Target, a Bacteroidota protein containing a histidine kinase/HSP90-like ATPase domain: MKESVHCPAEICLNTWVTEWLSEHAAAIQEPAVKVCNHIPASVMVRNNAGGIRHLLGKLLQVVLEHAQGGCVSISAKIYSDVVLVHVRDNNSPDYGAIDEGLQRWKPAARELGGFLDVTSQRKKQTTVAFSFPQSGRLFH

Starting minibinder: MSANEIISEFIKKLWEVGVFLVDFDDPDGDDPGKLTFKDEDGNEYVVEAENEEELKEKLEEVLEEAKKR

Modelled complex:
Amino acid sequence: MKESVHCPAEICLNTWVTEWLSEHAAAIQEPAVKVCNHIPASVMVRNNAGGIRHLLGKLLQVVLEHAQGGCVSISAKIYSDVVLVHVRDNNSPDYGAIDEGLQRWKPAARELGGFLDVTSQRKKQTTVAFSFPQSGRLFH
Amino acid sequence: MSANEIISEFIKKLWEVGVFLVDFDDPDGDDPGKLTFKDEDGNEYVVEAENEEELKEKLEEVLEEAKKR
């Protein structure tokens, strides 16, 4: 029975994001914004990857700070040990402000073995892409 | 080898040479899947393929281009 009280080696990324949103989003986002967490429940990350999760919280904060309405969608896929997370705002967000807000975090992503990218498509959609190792760092 | 297995293998190889997956569209009926990679210099590599053999060939080409940098 005592083994059931240990922290799990992995955490469900969907659950973590849902809990983060419940804790932080109301203080950040406009009430008209809906956040759609589409991360599959099968996407697991190592529990000791706190730096990666901290950075994910920062990118969510920046996206939500600049969301004015509509749906902000969050999705993820795993290829091998690499997780690709997208946070997308399709309601014509200020791409420049989001990109500027994330500039300081791009080097931090690389230090953690990840990659942070911000793109705009025709001024209607801004996508924040965050790729990172599932285990919290790459081992070979 | 399935498409997902091919993609997983090459994502790791590309990662080792500084080329990172930033976007994807899964295959959907008549539409081929699409993978977009970027390096730290902002170079973009787009891969679209109709089948696993073409996917592997195009990913090998991206890897070889990245290694020349």

The site is mostly β-sheet, including target Tyr79, Val82, Leu84, His86, Phe115 and Asp117, with Arg110 on a nearby helix. The binder meets it with its first helix and two strands. The binder has 69 residues, so any higher residue number belongs to the target.

All structures and binding effects here come from evaluating computer-built interfaces, not from measurement. Each trial is compared with the reference, the best design so far.

## Trial 1: I11A and F20Q

Binder Ile11, on the helix, rests against target Tyr79 and Val82, while Phe20, on the first strand, lies against Arg110 and Phe115. Mutating both brings a large predicted loss, with no reliable docked structure. Each mutation removes hydrophobic surface, so either could be responsible.

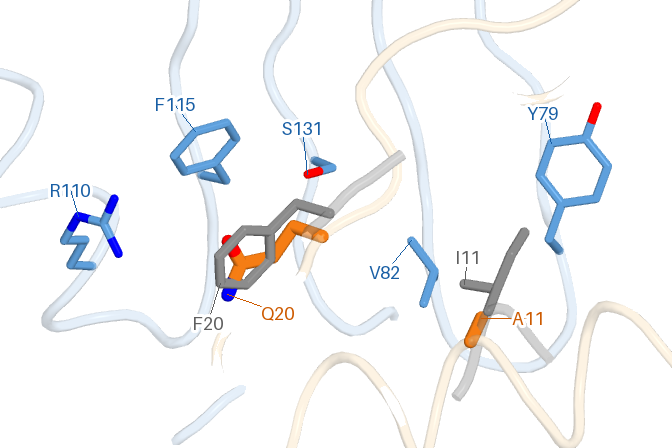
I11A and F20Q near Tyr79, Val82, Arg110 and Phe115, with old side chains gray, new ones orange and target residues blue. These views use one predicted model apiece and draw its polar contacts as dashes; a bond that most other predictions lack is treated as absent in the text.

## Trial 2: S8V

Ser8, on the binder helix, only grazes target Tyr79 and Ser80. Predicted binding is essentially unchanged. Valine settles against Ser80, but binder Ile7 loses Tyr79 and Phe24 loses Lys77, possibly cancelling any benefit.

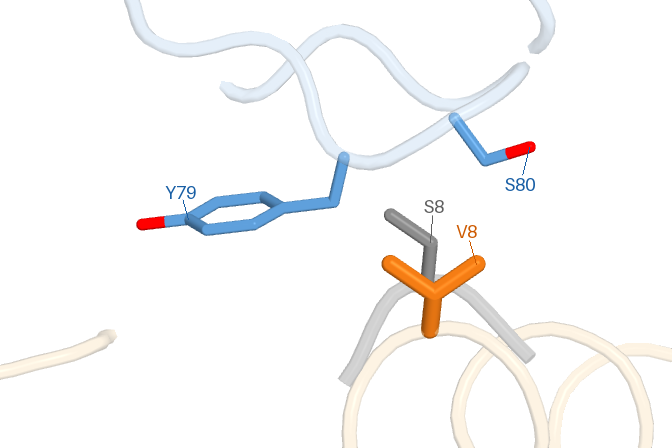
S8V beside target Tyr79 and Ser80.

## Trial 3: D39S

Asp39, on the binder's second strand, has only a glancing contact with target Phe115. The prediction holds level. Serine is just as peripheral, suggesting that the charge here matters little.

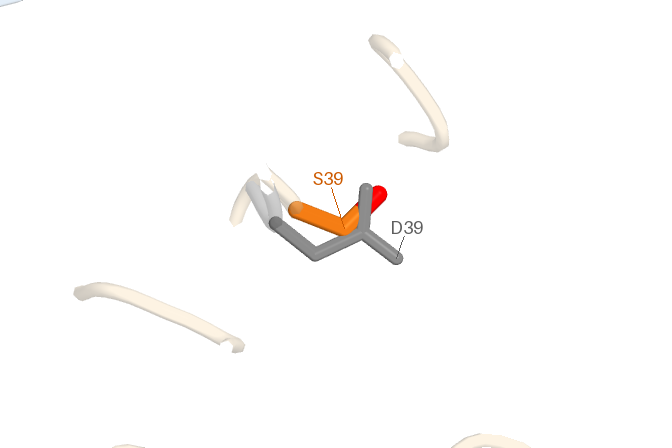
D39S, with no target residue near enough to draw.

## Trial 4: E16Q and D23F

Binder Glu16 has no lasting target contact, while Asp23 leans on His86 and forms a salt bridge with Arg88. The pair gives neither a predicted gain nor a loss. Gln16 brushes Phe139, and Phe23 skims Leu84, His86, Arg88 and Gln121. The salt bridge disappears, as does binder Trp15's hydrogen bond to Gly113, so neither seems essential in this combination.

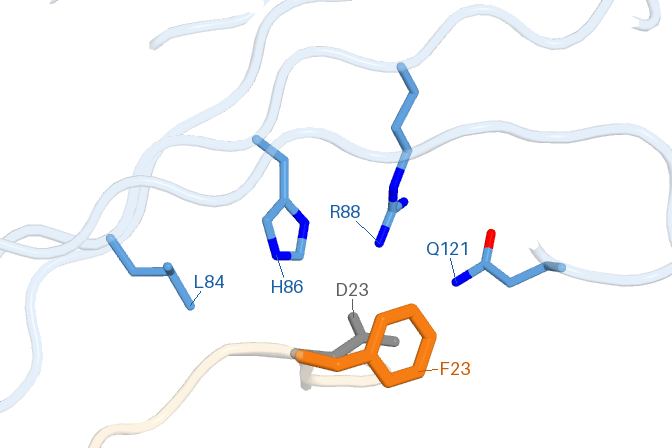
D23F near target Leu84, His86, Arg88 and Gln121.

## Trial 5: F20L

Binder Phe20 sits against target Arg110 and Phe115. Leucine causes a large predicted loss, and the binder can no longer be placed with confidence. Hydrophobicity alone is apparently insufficient: a flat ring can lie against both arginine's guanidinium group and another aromatic, which a branched chain does less well.

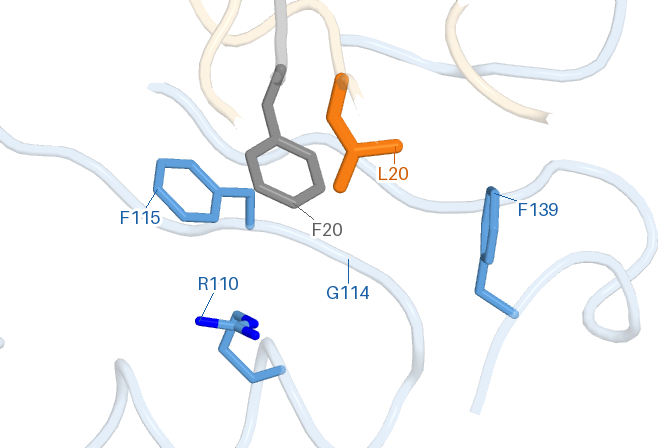
F20L near target Arg110, Gly114 and Phe115.

## Trial 6: W15H and L21I

Binder Trp15 covers target Val82, Gly113, Gly114, Ser131 and Leu138, and hydrogen-bonds to the Gly113 backbone. Leu21 touches Leu84 and makes a backbone hydrogen bond to Ser131. The result is a predicted gain, and this design becomes the reference.

His15 keeps only Val82 and Ser131, and Ile21 preserves leucine's contacts. Elsewhere, binder Lys38 now packs against Phe115 and Glu40 against Arg110. A smaller ring may let the binder seat better, or β-branched isoleucine may steady the strand, but the two effects cannot be separated.

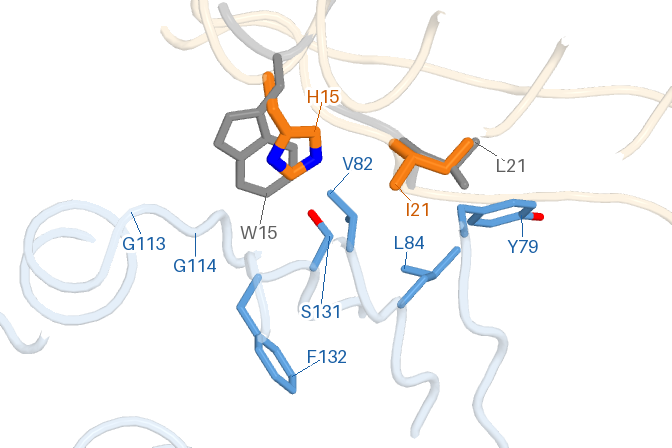
W15H and L21I near target Val82, Leu84, Gly113 and Ser131.

## Trial 7: I11F

Binder Ile11 nestles against target Tyr79 and Val82. Phenylalanine gives a predicted loss. It reaches both residues, but binder Ser8 loses Tyr79 and His15 loses Val82 and Ser131, while Lys12 and Phe24 find new contacts. The ring probably crowds this spot and shifts the helix.

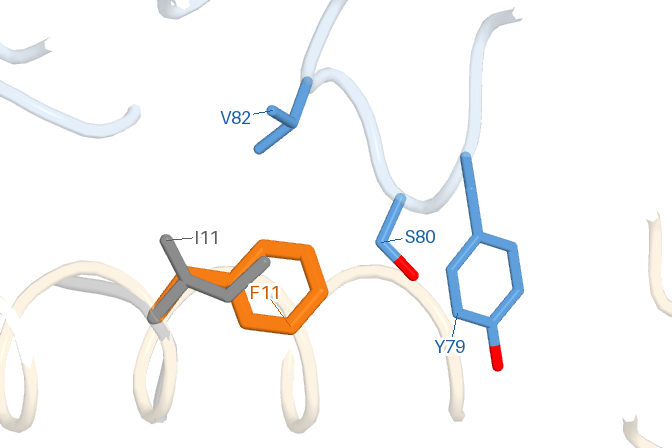
I11F near target Tyr79, Ser80 and Val82, with the old binder overlaid on the new pose.

## Trial 8: E40Q

Glu40, in a binder loop, lies along target Arg110 and forms a salt bridge with it. Removing the charge leaves predicted binding about where it was. Glutamine still touches Arg110, so this probably solvent-exposed ion pair seems to add little.

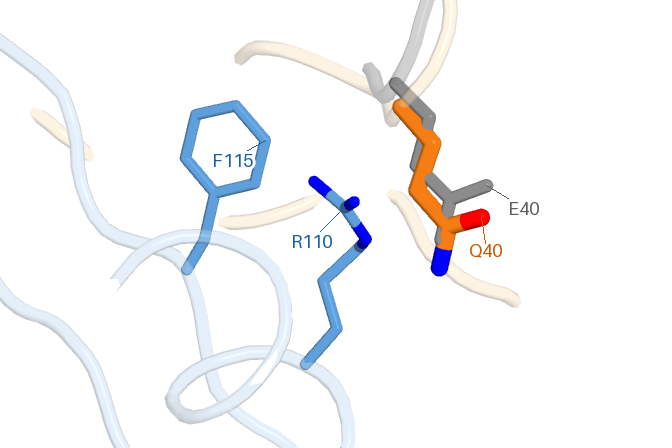
E40Q beside target Arg110 and Phe115.

## Trial 9: E40L

Here the same binder glutamate, paired with target Arg110, becomes hydrophobic. Again the prediction is flat. Leucine contacts both Arg110 and Phe115, and binder Glu9, Glu16 and Ile21 pick up contacts too, a reminder that more contacts need not mean a better design.

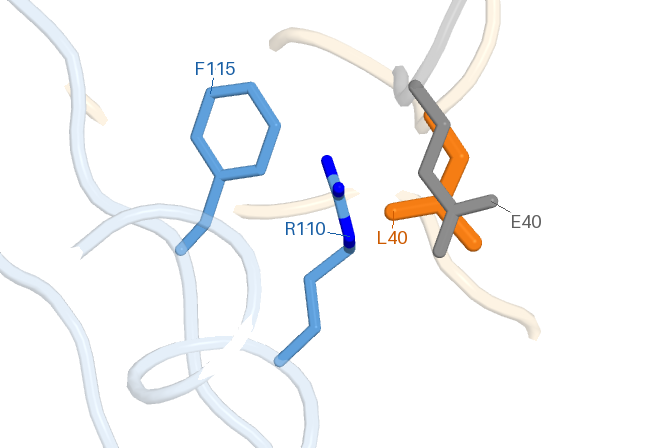
E40L beside target Arg110 and Phe115.

## Trial 10: F20Q

In the reference, binder Phe20 touches target Arg110, Gly114 and Phe115. A large predicted loss follows from glutamine, with no trustworthy bound arrangement. This mutation could therefore account for trial 1 by itself and, together with F20L, points to a need for the aromatic ring.

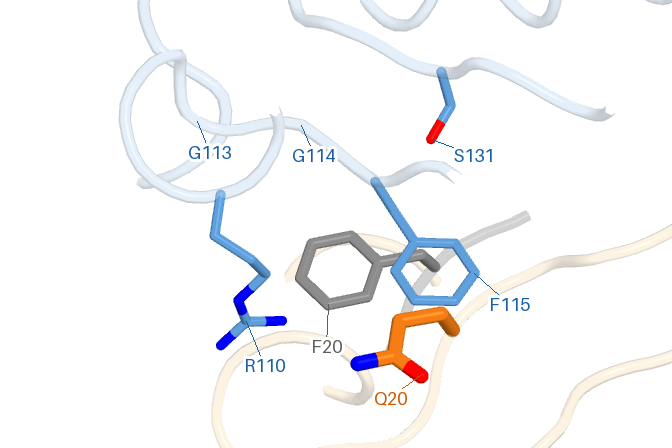
F20Q near target Arg110, Gly114 and Phe115.

## Trial 11: I21L and K38I

Binder Ile21 contacts target Leu84 and bonds through its backbone to Ser131. Lys38, on the second strand, lies across Phe115 and Asp117 and forms a salt bridge with the latter. Together the mutations produce a large predicted loss, leaving the binding mode uncertain. Leu21 was compatible with the starting interface, which casts suspicion on putting isoleucine beside a carboxylate, but neither mutation is isolated.

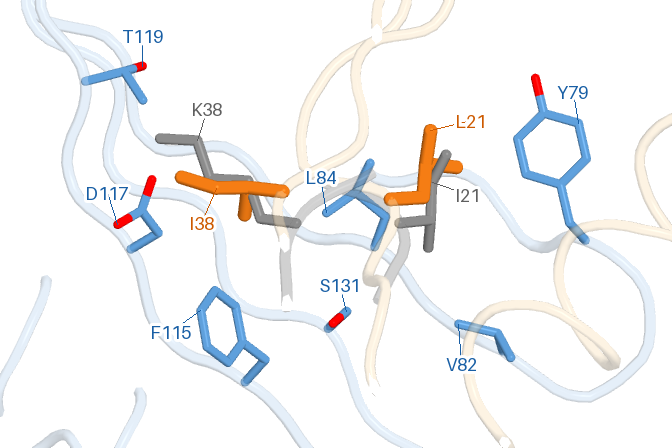
I21L and K38I near target Leu84, Phe115, Asp117 and Ser131.

## Trial 12: V22T

Binder Val22 makes a backbone hydrogen bond to target His86 and rests on Phe115 and Asp117. Threonine is neutral in the prediction. It retains all these contacts, probably because it shares valine's size and β-branched shape.

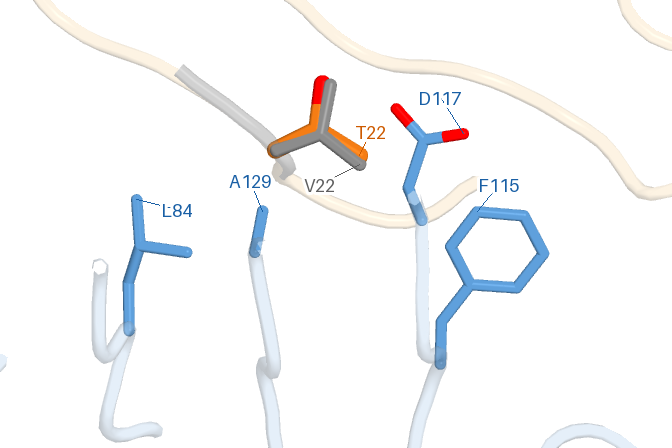
V22T near target Leu84, Phe115, Asp117 and Ala129.

## Trial 13: I11N

Binder Ile11 spans target Tyr79 and Val82. With asparagine, the predicted loss is large. Asn11 keeps Val82 but lets go of Tyr79, and His15 loses Ser131, although Ile21 now reaches Tyr79. A polar amide is likely a poor match for this hydrophobic patch.

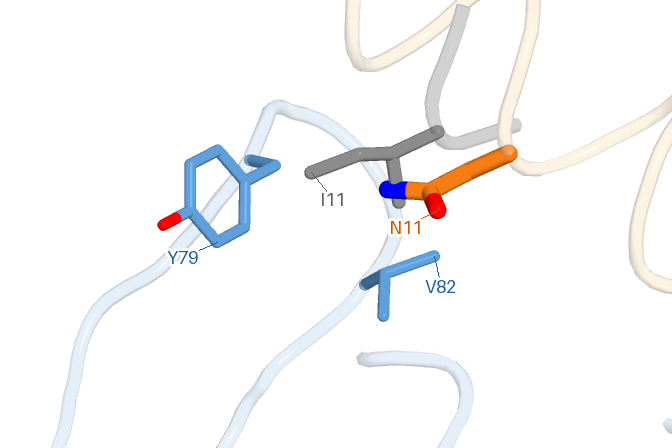
I11N beside target Tyr79 and Val82.

## Trial 14: K38N

Binder Lys38 stretches over target Phe115 to its salt bridge with Asp117. Asparagine brings a predicted loss. It still touches Phe115 and hydrogen-bonds to Asp117, but a short neutral group apparently cannot replace lysine's reach and charge. That also fits trial 11.

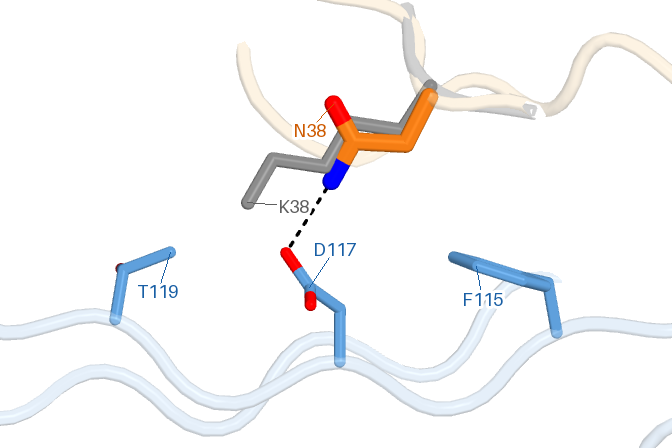
K38N near target Phe115, Asp117 and Thr119.

## Trial 15: D23F and L35F

Binder Asp23 pairs with target Arg88, and Leu35, on the second strand, is marginally in contact with Tyr79. The two phenylalanines come out as a predicted loss. Phe23 lies on His86 without the salt bridge, while Phe35 and Ile21 both meet Tyr79. D23F was tolerated in trial 4, so crowding by Phe35 is plausible, but the background differs and the cause stays open.

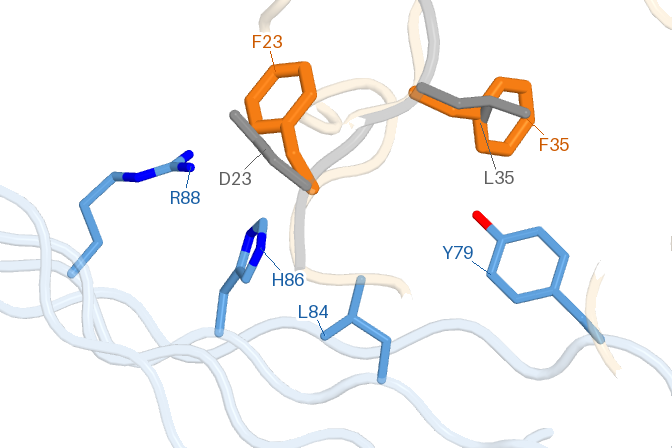
D23F and L35F near target Tyr79, Leu84, His86 and Arg88.

## Trial 16: I11V

Binder Ile11, which contacts target Tyr79 and Val82, is shortened by one carbon. This yields a predicted gain and is carried forward in the reference. Valine keeps both contacts, and binder Ile21 gains Tyr79, though that also happens in variants with predicted losses. The likeliest reading is a snug hydrophobic space, with phenylalanine too bulky, asparagine too polar and valine the closest fit.

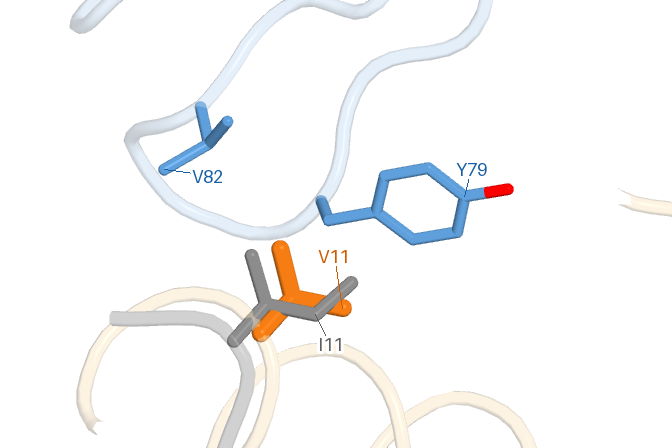
I11V beside target Tyr79 and Val82.

## Trial 17: K12P

Lys12, on the binder helix, touches target Asp81 and forms a salt bridge with it. Proline produces a predicted gain and joins the reference. Pro12 rests on Val82 instead, and binder Ser8 loses Ser80. Proline usually disrupts helices, so the result is surprising. Its compact ring may suit Val82 or adjust the helix, but the contacts do not fully explain it.

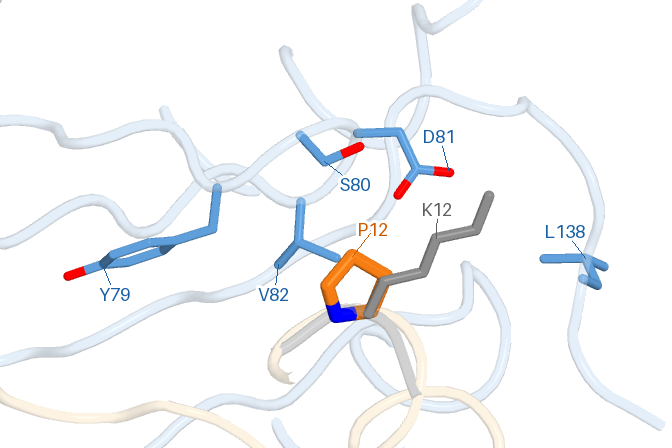
K12P near target Tyr79, Ser80, Asp81 and Val82.

## Trial 18: F10Y

Binder Phe10 is on the helix but makes no consistent target contact. Adding a hydroxyl makes no appreciable predicted difference. Tyrosine likewise stays out of the interface, which probably explains the tolerance.

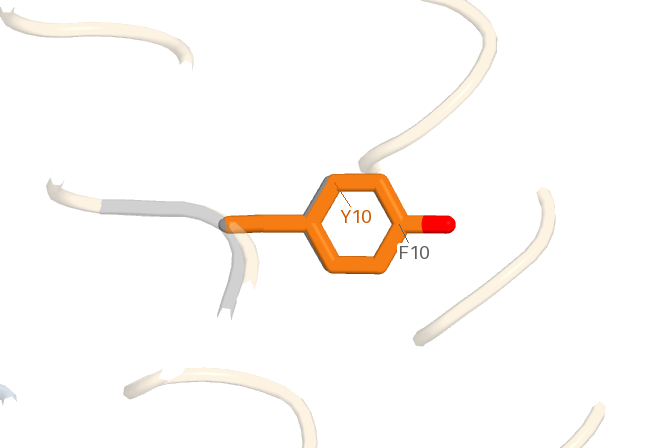
F10Y, with no target residue within drawing range.

## Trial 19: N4Y

Asn4, near the start of the binder helix, just brushes target Lys77. Predicted binding stays much the same. Tyrosine hydrogen-bonds to the Ile78 backbone and leans on Tyr79, but these edge contacts apparently bring no net benefit.

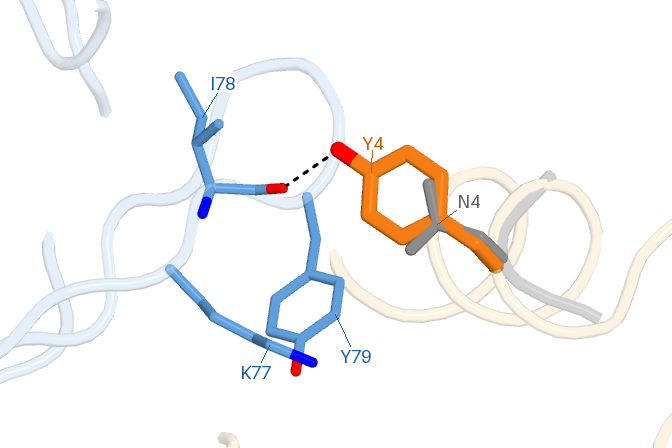
N4Y near target Lys77, Ile78 and Tyr79.

## The resulting design

The best design comes from trial 17 and carries I11V, K12P, W15H and L21I. It shows a large predicted gain over the start, with a confidently modelled interface.

Final sequence: MSANEIISEFVPKLHEVGVFIVDFDDPDGDDPGKLTFKDEDGNEYVVEAENEEELKEKLEEVLEEAKKR

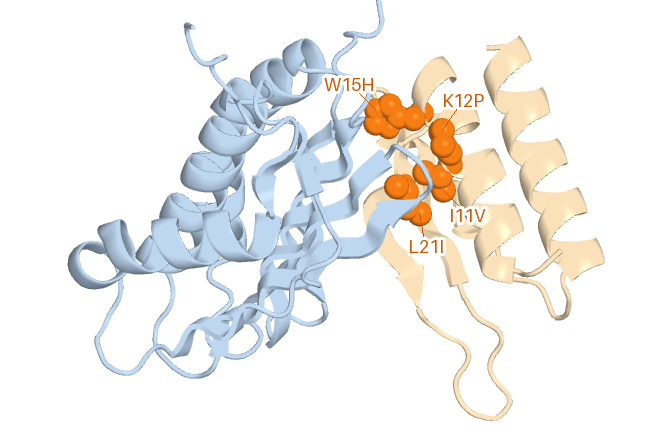
The final complex, with the target pale blue, the binder pale orange and side chains that differ from the start as orange spheres.

## What this target wants

On the binder helix, the predictions favor compact side chains facing target Tyr79 and Val82. Valine does best among the residues tried at position 11, and proline helps at 12 in this particular helix. His15 is favored jointly with Ile21, and in the final model it touches Val82 and Pro133 and hydrogen-bonds to the Gly113 backbone.

On the strands, they favor phenylalanine at 20 against target Arg110 and Phe115, and lysine at 38 reaching Asp117. Binder residues 21 and 22 provide backbone hydrogen bonds to Ser131 and His86, with Ile21 covering Tyr79 and Leu84 and either valine or threonine serving at 22. Phe24, never varied, covers Lys77, Leu84 and His86.

The changes to avoid, by these predictions, are removing the ring at 20, placing a bulky or polar residue at 11, replacing Lys38 with a shorter neutral residue, and combining phenylalanines at 23 and 35. The substitutions tried at 4, 8, 10, 39 and 40 change little. Salt bridges need judging individually, since the one to target Asp117 appears valuable while those to Arg110 and Asp81 appear dispensable.